# Reading a nanobody interface on dephospho-CoA kinase

The target is a bacterial dephospho-CoA kinase, the enzyme that completes coenzyme A synthesis: MGVTGGIGSGKSLVCSLFQKLDVPVLSADDIAKDLMTNDAGLRKALVRLLGSETYLPDGSLNRKVIAEKIFSAPALQKKVNALVHPKVTLEIERRMNALDGHSPYVIVEAALMYEAGLDALLDAVVVVDAEADVRIQRVMERDHTTRADVMKRMDAQWSNKRKIQEAEYVLRNDGSIRELGHNVRFLHTLFTNIAQQEPA

The starting binder is a nanobody, a single antibody domain: EVQLVESGGGLVQTGDSLRLSCAASGSDYEIFAMAWFRQAPGKQRELVARVTPTGRTKYADFAKVRFTISRDTAKQTVYLQMSSLRPEDTAVYYCAVYVGSRRYWGQGTQVTVSS

The two are predicted to dock like this:
Amino acid sequence: MGVTGGIGSGKSLVCSLFQKLDVPVLSADDIAKDLMTNDAGLRKALVRLLGSETYLPDGSLNRKVIAEKIFSAPALQKKVNALVHPKVTLEIERRMNALDGHSPYVIVEAALMYEAGLDALLDAVVVVDAEADVRIQRVMERDHTTRADVMKRMDAQWSNKRKIQEAEYVLRNDGSIRELGHNVRFLHTLFTNIAQQEPA
Amino acid sequence: EVQLVESGGGLVQTGDSLRLSCAASGSDYEIFAMAWFRQAPGKQRELVARVTPTGRTKYADFAKVRFTISRDTAKQTVYLQMSSLRPEDTAVYYCAVYVGSRRYWGQGTQVTVSS
Repeated sequence: MGVTGGIGSGKSLVCSLFQKLDVPVLSADDIAKDLMTNDAGLRKALVRLLGSETYLPDGSLNRKVIAEKIFSAPALQKKVNALVHPKVTLEIERRMNALDGHSPYVIVEAALMYEAGLDALLDAVVVVDAEADVRIQRVMERDHTTRADVMKRMDAQWSNKRKIQEAEYVLRNDGSIRELGHNVRFLHTLFTNIAQQEPA
Repeated sequence: EVQLVESGGGLVQTGDSLRLSCAASGSDYEIFAMAWFRQAPGKQRELVARVTPTGRTKYADFAKVRFTISRDTAKQTVYLQMSSLRPEDTAVYYCAVYVGSRRYWGQGTQVTVSS
């Protein structure tokens, strides 16, 4: 099962609630960072594309330089994504296979679920949604940033409306944590029943 | 540019079996997933089945029992074994491949199931 949602939708909170129900959660964003840091082939390709300053002297990612280079360069961002997304997708599948038999289902969390084609890997997708103003306010407070900056980041993704049209499930996060918890438990029961009806 | 060559469609009778195949070539990037979709006249294109490089499968509800998707990764070829065919299975069947966020489509092959 996949969990996605636009910036500020509350995707991470939803995933933490599934984790409390003992459902394994794979973070595509964390896997992407790990691969960009540690995969030798990807490091070489990124240096060739973005330059040697892509990595700090200690070998870690220079996230500031990467962000600056791709911020106003859509063609460059597209090339970076073309290098990264295939490796992330394969690593997620490898980890899903390693988890077979440990849980009725697993969650794959990704902000760029559809943008990266990760939905092709999954049985179904849950879109976490909230009103645009709610999402903007959450991000401004979280990141100590401006409304204009948040709106630029939102424009770089598929709209939530488009994601909702593609997804099998929508989970609203406009209300209380208690209401959200009830909805997550409902989905957990549903997904467990579906998984028990499917042969391996 | 990905090129897809589909085969195996045709006219059959209710209860018959058919095997569709699709070979993919020409991708600059690794093909991740391969799939079959179908589109009946006046309907939207819908997933029939999808298979990943390690053999993980997904089936539409109508296909779970009667259809089997399989893949030969060395040949980059996907198959759809269809059994117990019904008139409602009549559609154009499309091969699809996933390369990153892009989905490439075949030309489609007609399957017609008569009463």

Residue numbers simply run along each chain. Every structure and every binding effect discussed here comes from computation, and none has been measured.

## The site and the starting contacts

The nanobody sits over two helical stretches of the target and the loops beside them. One stretch presents Thr89, Glu93, Met96 and Asn97. The other presents Ala116, Ala120 and Leu121, and runs into a loop with Leu122 and Asp123. The site is thus greasy in the middle and acidic around it, with Asp100, Glu168 and Glu198 adding negative charge.

In the starting model, binder residue Phe32 (CDR1) lies against Thr89, Glu93 and Leu121. In CDR2, Thr52 and Thr54 hydrogen-bond to Glu93, Arg56 pairs with Asp100, and Lys58 pairs with Glu168. Framework Lys64 pairs with Glu198. In CDR3, Tyr98 covers Ala120 and Ser101 rests on Ala116. This design is the first baseline.

## Arg50 and the CDR2 loop

The first variant combines Arg50Tyr in CDR2 with Gly100Arg in CDR3. Arg50 uses its side chain to hydrogen-bond to the backbone of the target's Ala120, Leu121 and Leu122, and also lies against the first two. Gly100 makes only light contact with Ala116 and Gly117. The variant ranks lower, so the baseline stays. The model gives no reliable placement for the new side chains. One plausible reason is that tyrosine has fewer hydrogen-bonding groups than arginine, but the two substitutions are not separated.

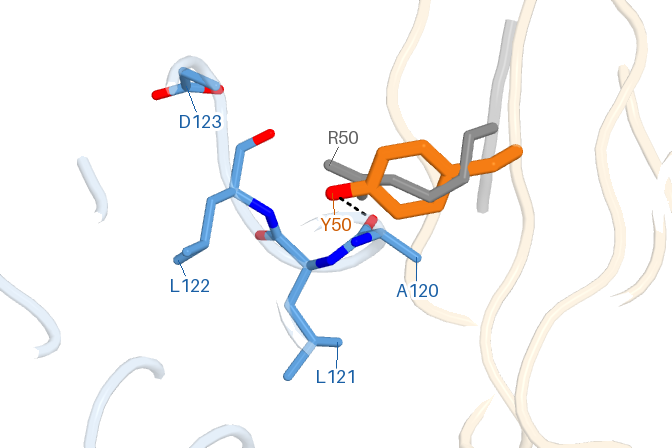
Close-up of Arg50Tyr, with the old side chain in gray, the new one in orange, and the target's Ala120, Leu121, Leu122 and Asp123 in blue. Dashes in these pictures mark polar contacts in a single prediction; the text counts only contacts that most of the models share.

The next variant carries Glu30Asp, Arg50Lys and Pro53Ala. Arg50 has the role just described, while Glu30 grazes Leu90 and Pro53 grazes Glu93. Predicted binding is weaker, and the baseline is unchanged. Again the interface is not modelled with confidence. Lysine keeps the positive charge but, like tyrosine, offers fewer hydrogen-bonding groups, which may contribute; the other two substitutions could matter as well.

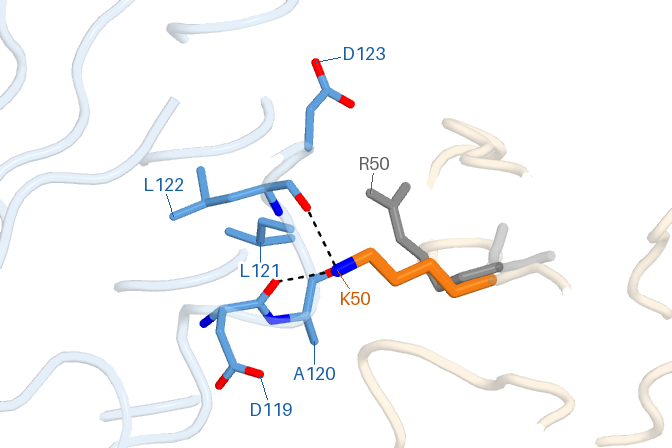
Close-up of Arg50Lys beside the target's Asp119, Ala120, Leu121, Leu122 and Asp123.

Tyr29Asn and Pro53Gln come next, as a pair. Tyr29, in CDR1, has no lasting contact with the target, and Pro53 only skims Glu93. This pair is predicted to be strongly beneficial: the variant ranks far higher and becomes the baseline. Asn29 still makes no lasting contact, and Gln53 lightly touches Thr89, Leu90 and Glu93. Elsewhere, Phe32 now reaches His85, Arg50 forms a salt bridge with Asp123, and the backbone of Gly100 hydrogen-bonds to His85, while Arg56 no longer lies against Glu93. A longer, polar side chain at 53 plausibly suits this mixed surface, yet the direct contacts are too slight to explain so large a gain.

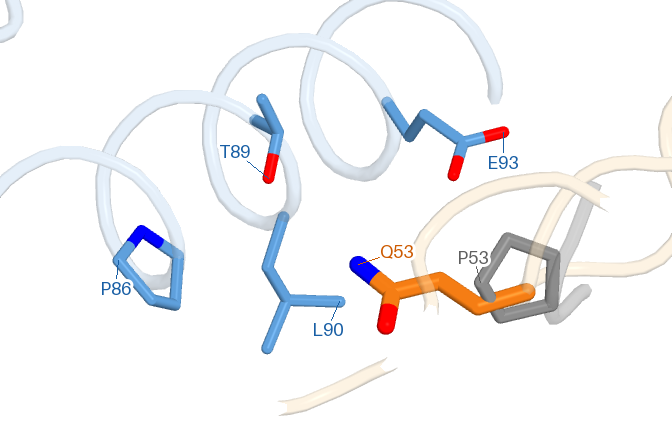
Close-up of Pro53Gln with the target's Pro86, Thr89, Leu90 and Glu93.

With that baseline, a variant joins Arg50Phe to Gly100Leu. Arg50 now holds the backbone of Ala120 and Leu122 and pairs with Asp123; Gly100 contributes its backbone hydrogen bond to His85. The combination is predicted to be severely deleterious, and it is set aside. No dependable pose emerges. Phenylalanine can neither hydrogen-bond through its side chain nor pair with Asp123, a likely part of the loss, though Gly100Leu may share the blame.

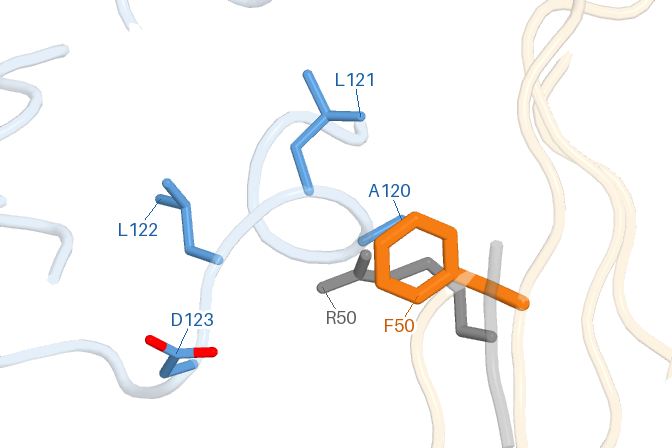
Close-up of Arg50Phe near the target's Ala120, Leu121, Leu122 and Asp123.

## The CDR1 edge and the CDR3 tip

Glu30Pro is a single substitution in CDR1. In the baseline, Glu30 has no steady partner on the target. The change is predicted to be helpful, and Pro30 is carried forward. It now rests against the target's Pro86. A compact nonpolar residue probably suits this nonpolar neighbour better than a charged one does.

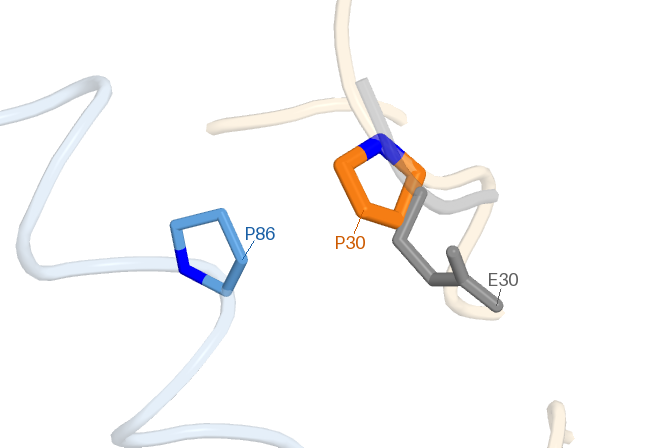
Close-up of Glu30Pro and the target's Pro86.

Ser101Gly, also alone, alters the tip of CDR3, where Ser101 lies against Ala116. This variant ranks far lower, and Ser101 is retained. Gly101 merely grazes Glu115, Ala116 and Gly117. Phe32 shifts from His85 to Gly117, Arg56 regains Glu93, and Gly100 loses its backbone hydrogen bond to His85. Glycine has no side chain to fill the space, which may loosen this corner.

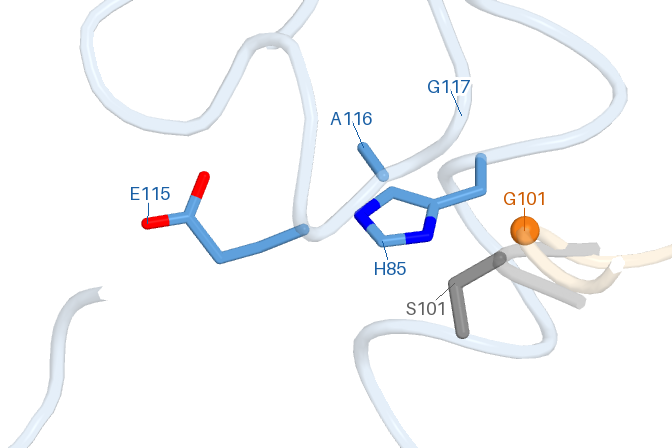
Close-up of Ser101Gly with the target's His85, Glu115, Ala116 and Gly117.

The same Ser101Gly is then paired with Asn29Ser. Asn29 only brushes Ala82; Ser101 has its usual place on Ala116. Predicted binding is much weaker, and the baseline holds. Ser29 brushes Ala82 just as asparagine does, Gly101 makes only light contacts, and the Gly100 bond to His85 is lost again. The result matches that of Ser101Gly alone, so the missing serine side chain is the simplest suspect.

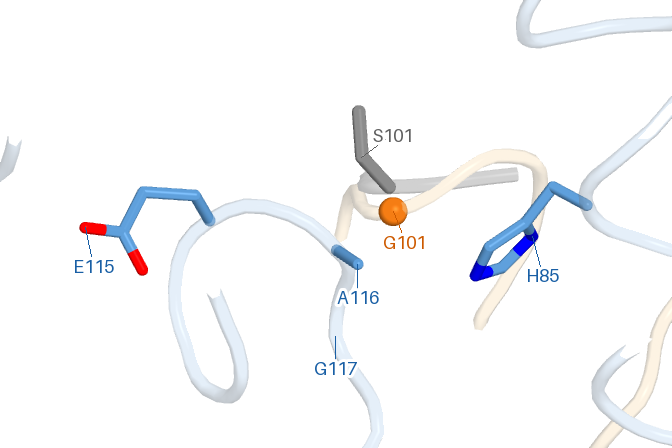
Close-up of Ser101Gly, from the variant that also carries Asn29Ser, with the target's His85, Glu115, Ala116 and Gly117.

## The aromatic position 32

Phe32 now lies against His85, Thr89, Ala120 and Leu121, in the greasy middle of the site. The next variant makes one substitution there, Phe32Trp. It is predicted to weaken binding greatly, and Phe32 stays. The model does not settle on a pose. Tryptophan is larger, and the pocket may lack room for it.

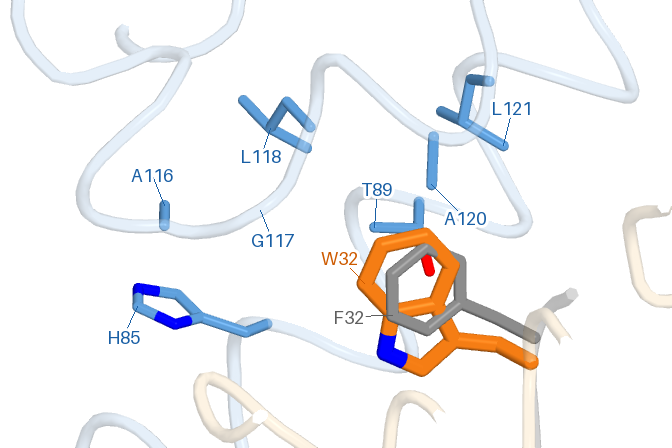
Close-up of Phe32Trp among the target's His85, Thr89, Ala116, Gly117, Leu118, Ala120 and Leu121.

Phe32Tyr follows, together with Gly100Ala and Ser101Gly. The residues replaced are the aromatic ring just described, the glycine whose backbone bonds to His85, and the serine on Ala116. The trio ranks far lower and is dropped. With no trustworthy pose, the contacts cannot assign the loss, although Ser101Gly is already predicted to be harmful by itself.

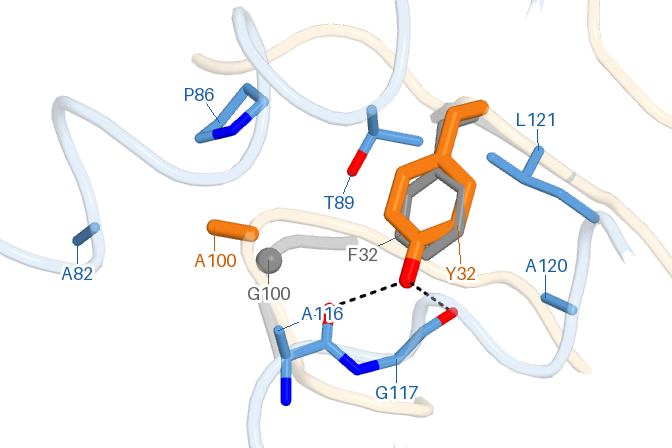
Close-up of Phe32Tyr and Gly100Ala with the target's Ala82, Pro86, Thr89, Ala116, Gly117, Ala120 and Leu121.

A smaller combination keeps Gly100 and makes only Phe32Tyr and Ser101Gly, affecting the same ring and the same serine. It too is predicted to be highly deleterious, leaving the baseline in place. The pose is again uncertain. Restoring Gly100 is not enough for a rescue, and the lost serine side chain remains a sufficient explanation; tyrosine itself is still unjudged.

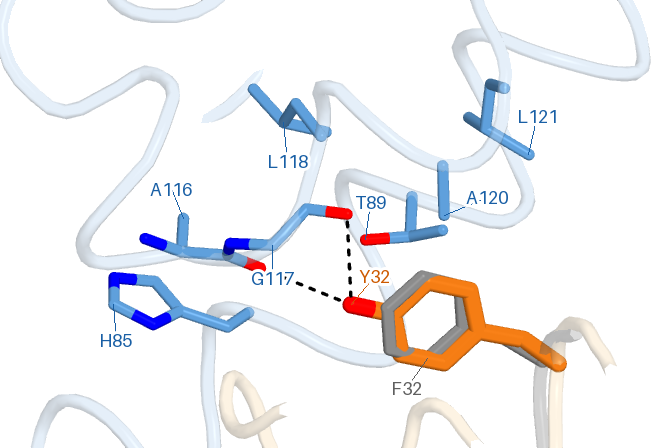
Close-up of Phe32Tyr with the target's His85, Thr89, Ala116, Gly117, Leu118, Ala120 and Leu121.

Phe32Tyr next appears with Tyr98Ser and Ser101Lys. Tyr98 covers Ala120, and Ser101 sits on Ala116. Predicted binding is far weaker, so none of the three is adopted. Tyr32 lies against Pro86 and Thr89, Ser98 only grazes Ala120, and Lys101 lightly touches Tyr114, Glu115, Ala116 and Gly117. The Gly100 bond to His85 is gone. Small, polar serine likely covers Ala120 less well than tyrosine, but the three effects cannot be separated.

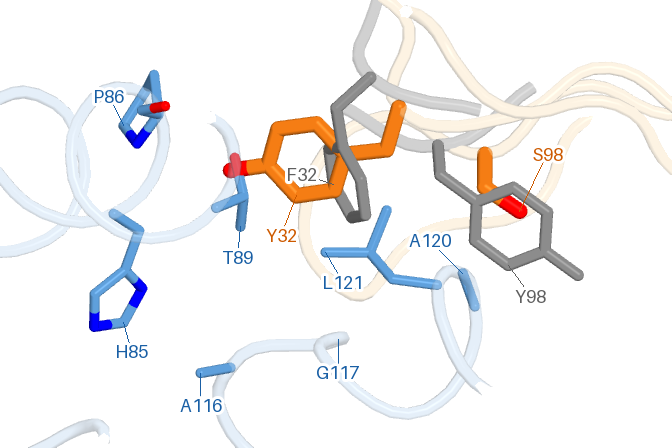
Close-up of Phe32Tyr and Tyr98Ser with the target's His85, Pro86, Thr89, Ala116, Gly117, Ala120 and Leu121.

Another trio stays within CDR1: Asn29Ser, Phe32Tyr and Ala33Val. Asn29 brushes Ala82, Phe32 fills the greasy middle, and Ala33 just touches Ala120. The variant is predicted to strengthen binding, and all three substitutions enter the baseline. Tyr32 lies against His85, Thr89, Gly117 and Leu121, and its side chain hydrogen-bonds to the backbone of Gly117. Val33 rests on Ala120, Ser29 still only brushes Ala82, and Arg50 regains the backbone of Leu121. Tyrosine's added hydroxyl and valine's extra nonpolar bulk both offer plausible reasons, with their shares unknown.

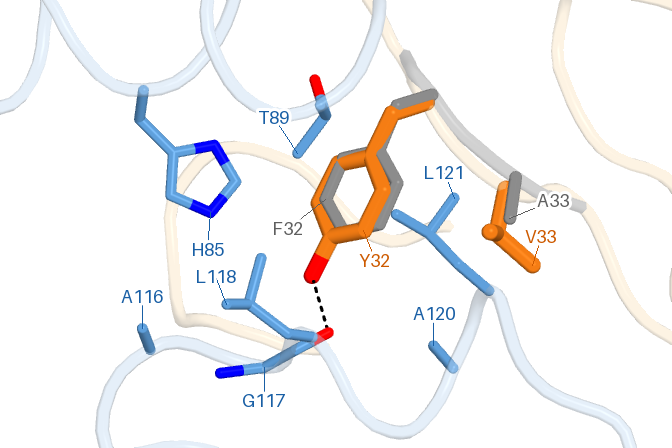
Close-up of Phe32Tyr and Ala33Val with the target's His85, Thr89, Ala116, Gly117, Leu118, Ala120 and Leu121.

## CDR3 backbone and the neighbouring loops

Gly100Ala is now made alone, at the residue whose backbone hydrogen-bonds to His85. It is predicted to be neutral, and the baseline keeps glycine. The backbone of Ala100 bonds to Asn81 instead, while that of Ser101 takes over His85. This exchange of partners may be why the small added methyl group costs nothing.

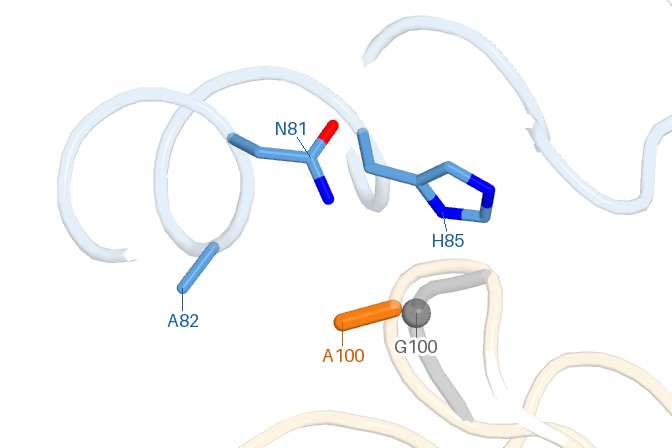
Close-up of Gly100Ala with the target's Asn81, Ala82 and His85.

The following variant combines Pro30Lys, Val33Gly and Arg50Tyr. It replaces the proline on Pro86, the valine on Ala120, and the arginine that holds the backbone of residues 120 to 122 and pairs with Asp123. It is predicted to be very harmful, and the baseline stands. No firm pose is available. Nonpolar contact, hydrogen bonding and charge pairing are all put at risk together, so no single change can be held responsible.

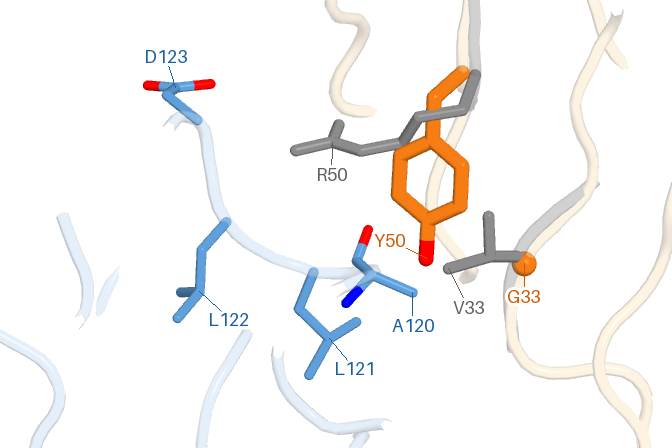
Close-up of Arg50Tyr and Val33Gly, with the variant laid onto the earlier design's pose, beside the target's Ala120, Leu121, Leu122 and Asp123.

Val99Ile is a single substitution in CDR3, at a residue with no steady contact with the target. It proves harmless in prediction, ranking about level, and the baseline remains as it is. Ile99 makes no steady contact either, which fits the lack of effect.

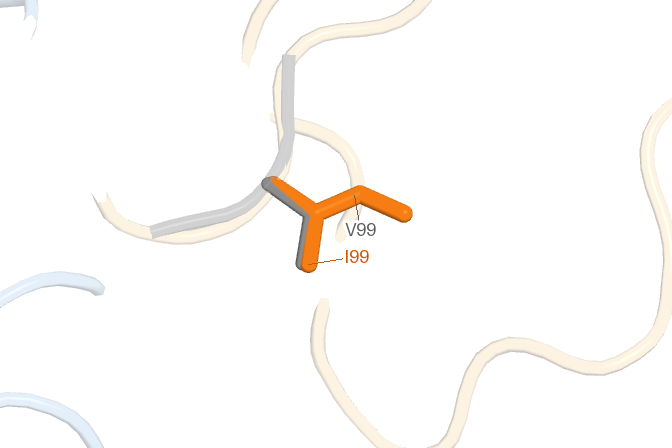
Close-up of Val99Ile, where no target residue is close enough to be drawn.

## What this target wants from a binder

The overall best is therefore the variant that brought in Ser29, Tyr32 and Val33, on top of Pro30 and Gln53. It ranks far higher than the starting design, and its interface is modelled with confidence: EVQLVESGGGLVQTGDSLRLSCAASGSDSPIYVMAWFRQAPGKQRELVARVTQTGRTKYADFAKVRFTISRDTAKQTVYLQMSSLRPEDTAVYYCAVYVGSRRYWGQGTQVTVSS

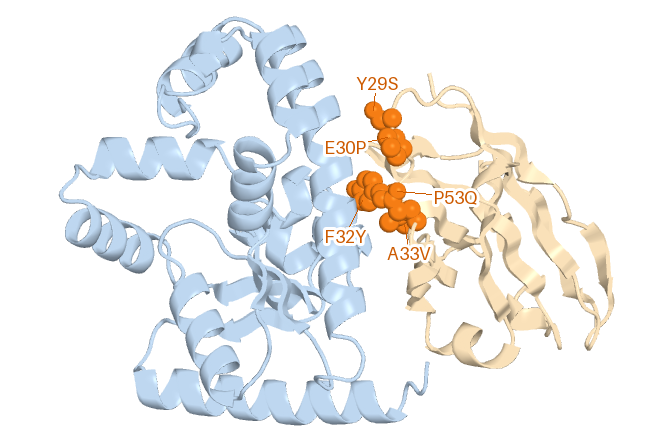
The whole final complex, with the target in pale blue, the binder in pale orange, and the side chains that differ from the start as orange spheres.

The predictions favor a nonpolar and aromatic centre held by hydrogen bonds and ringed by positive charge. At position 32, an aromatic ring of moderate size is favored: tyrosine works in the best design, whereas tryptophan alone is predicted to be very harmful. Position 33 appears to suit a small nonpolar side chain such as valine, and position 30 a proline against Pro86.

Position 50 seems to need arginine, which combines hydrogen bonds to the 120 to 122 backbone with a charge pair to Asp123. Tyrosine, lysine and phenylalanine all appear in lower-ranking variants, though always with other substitutions. Gln53 arrives with a large predicted gain, but its share is not isolated.

In CDR3, the advice is to keep Ser101, since glycine there is predicted to be costly even alone. Tyr98 covers Ala120 and is best left in place, although its replacement was tried only in company. Position 100 tolerates alanine; larger residues there appear only alongside changes to Arg50, so their own effect is open.

Finally, Thr52 and Thr54 hydrogen-bond to Glu93, while Arg56, Lys58 and Lys64 pair with Asp100, Glu168 and Glu198. None of these five was varied, so their value is inferred from contacts alone. Against such acidic partners, polar or positive side chains make chemical sense, and negative ones are best avoided.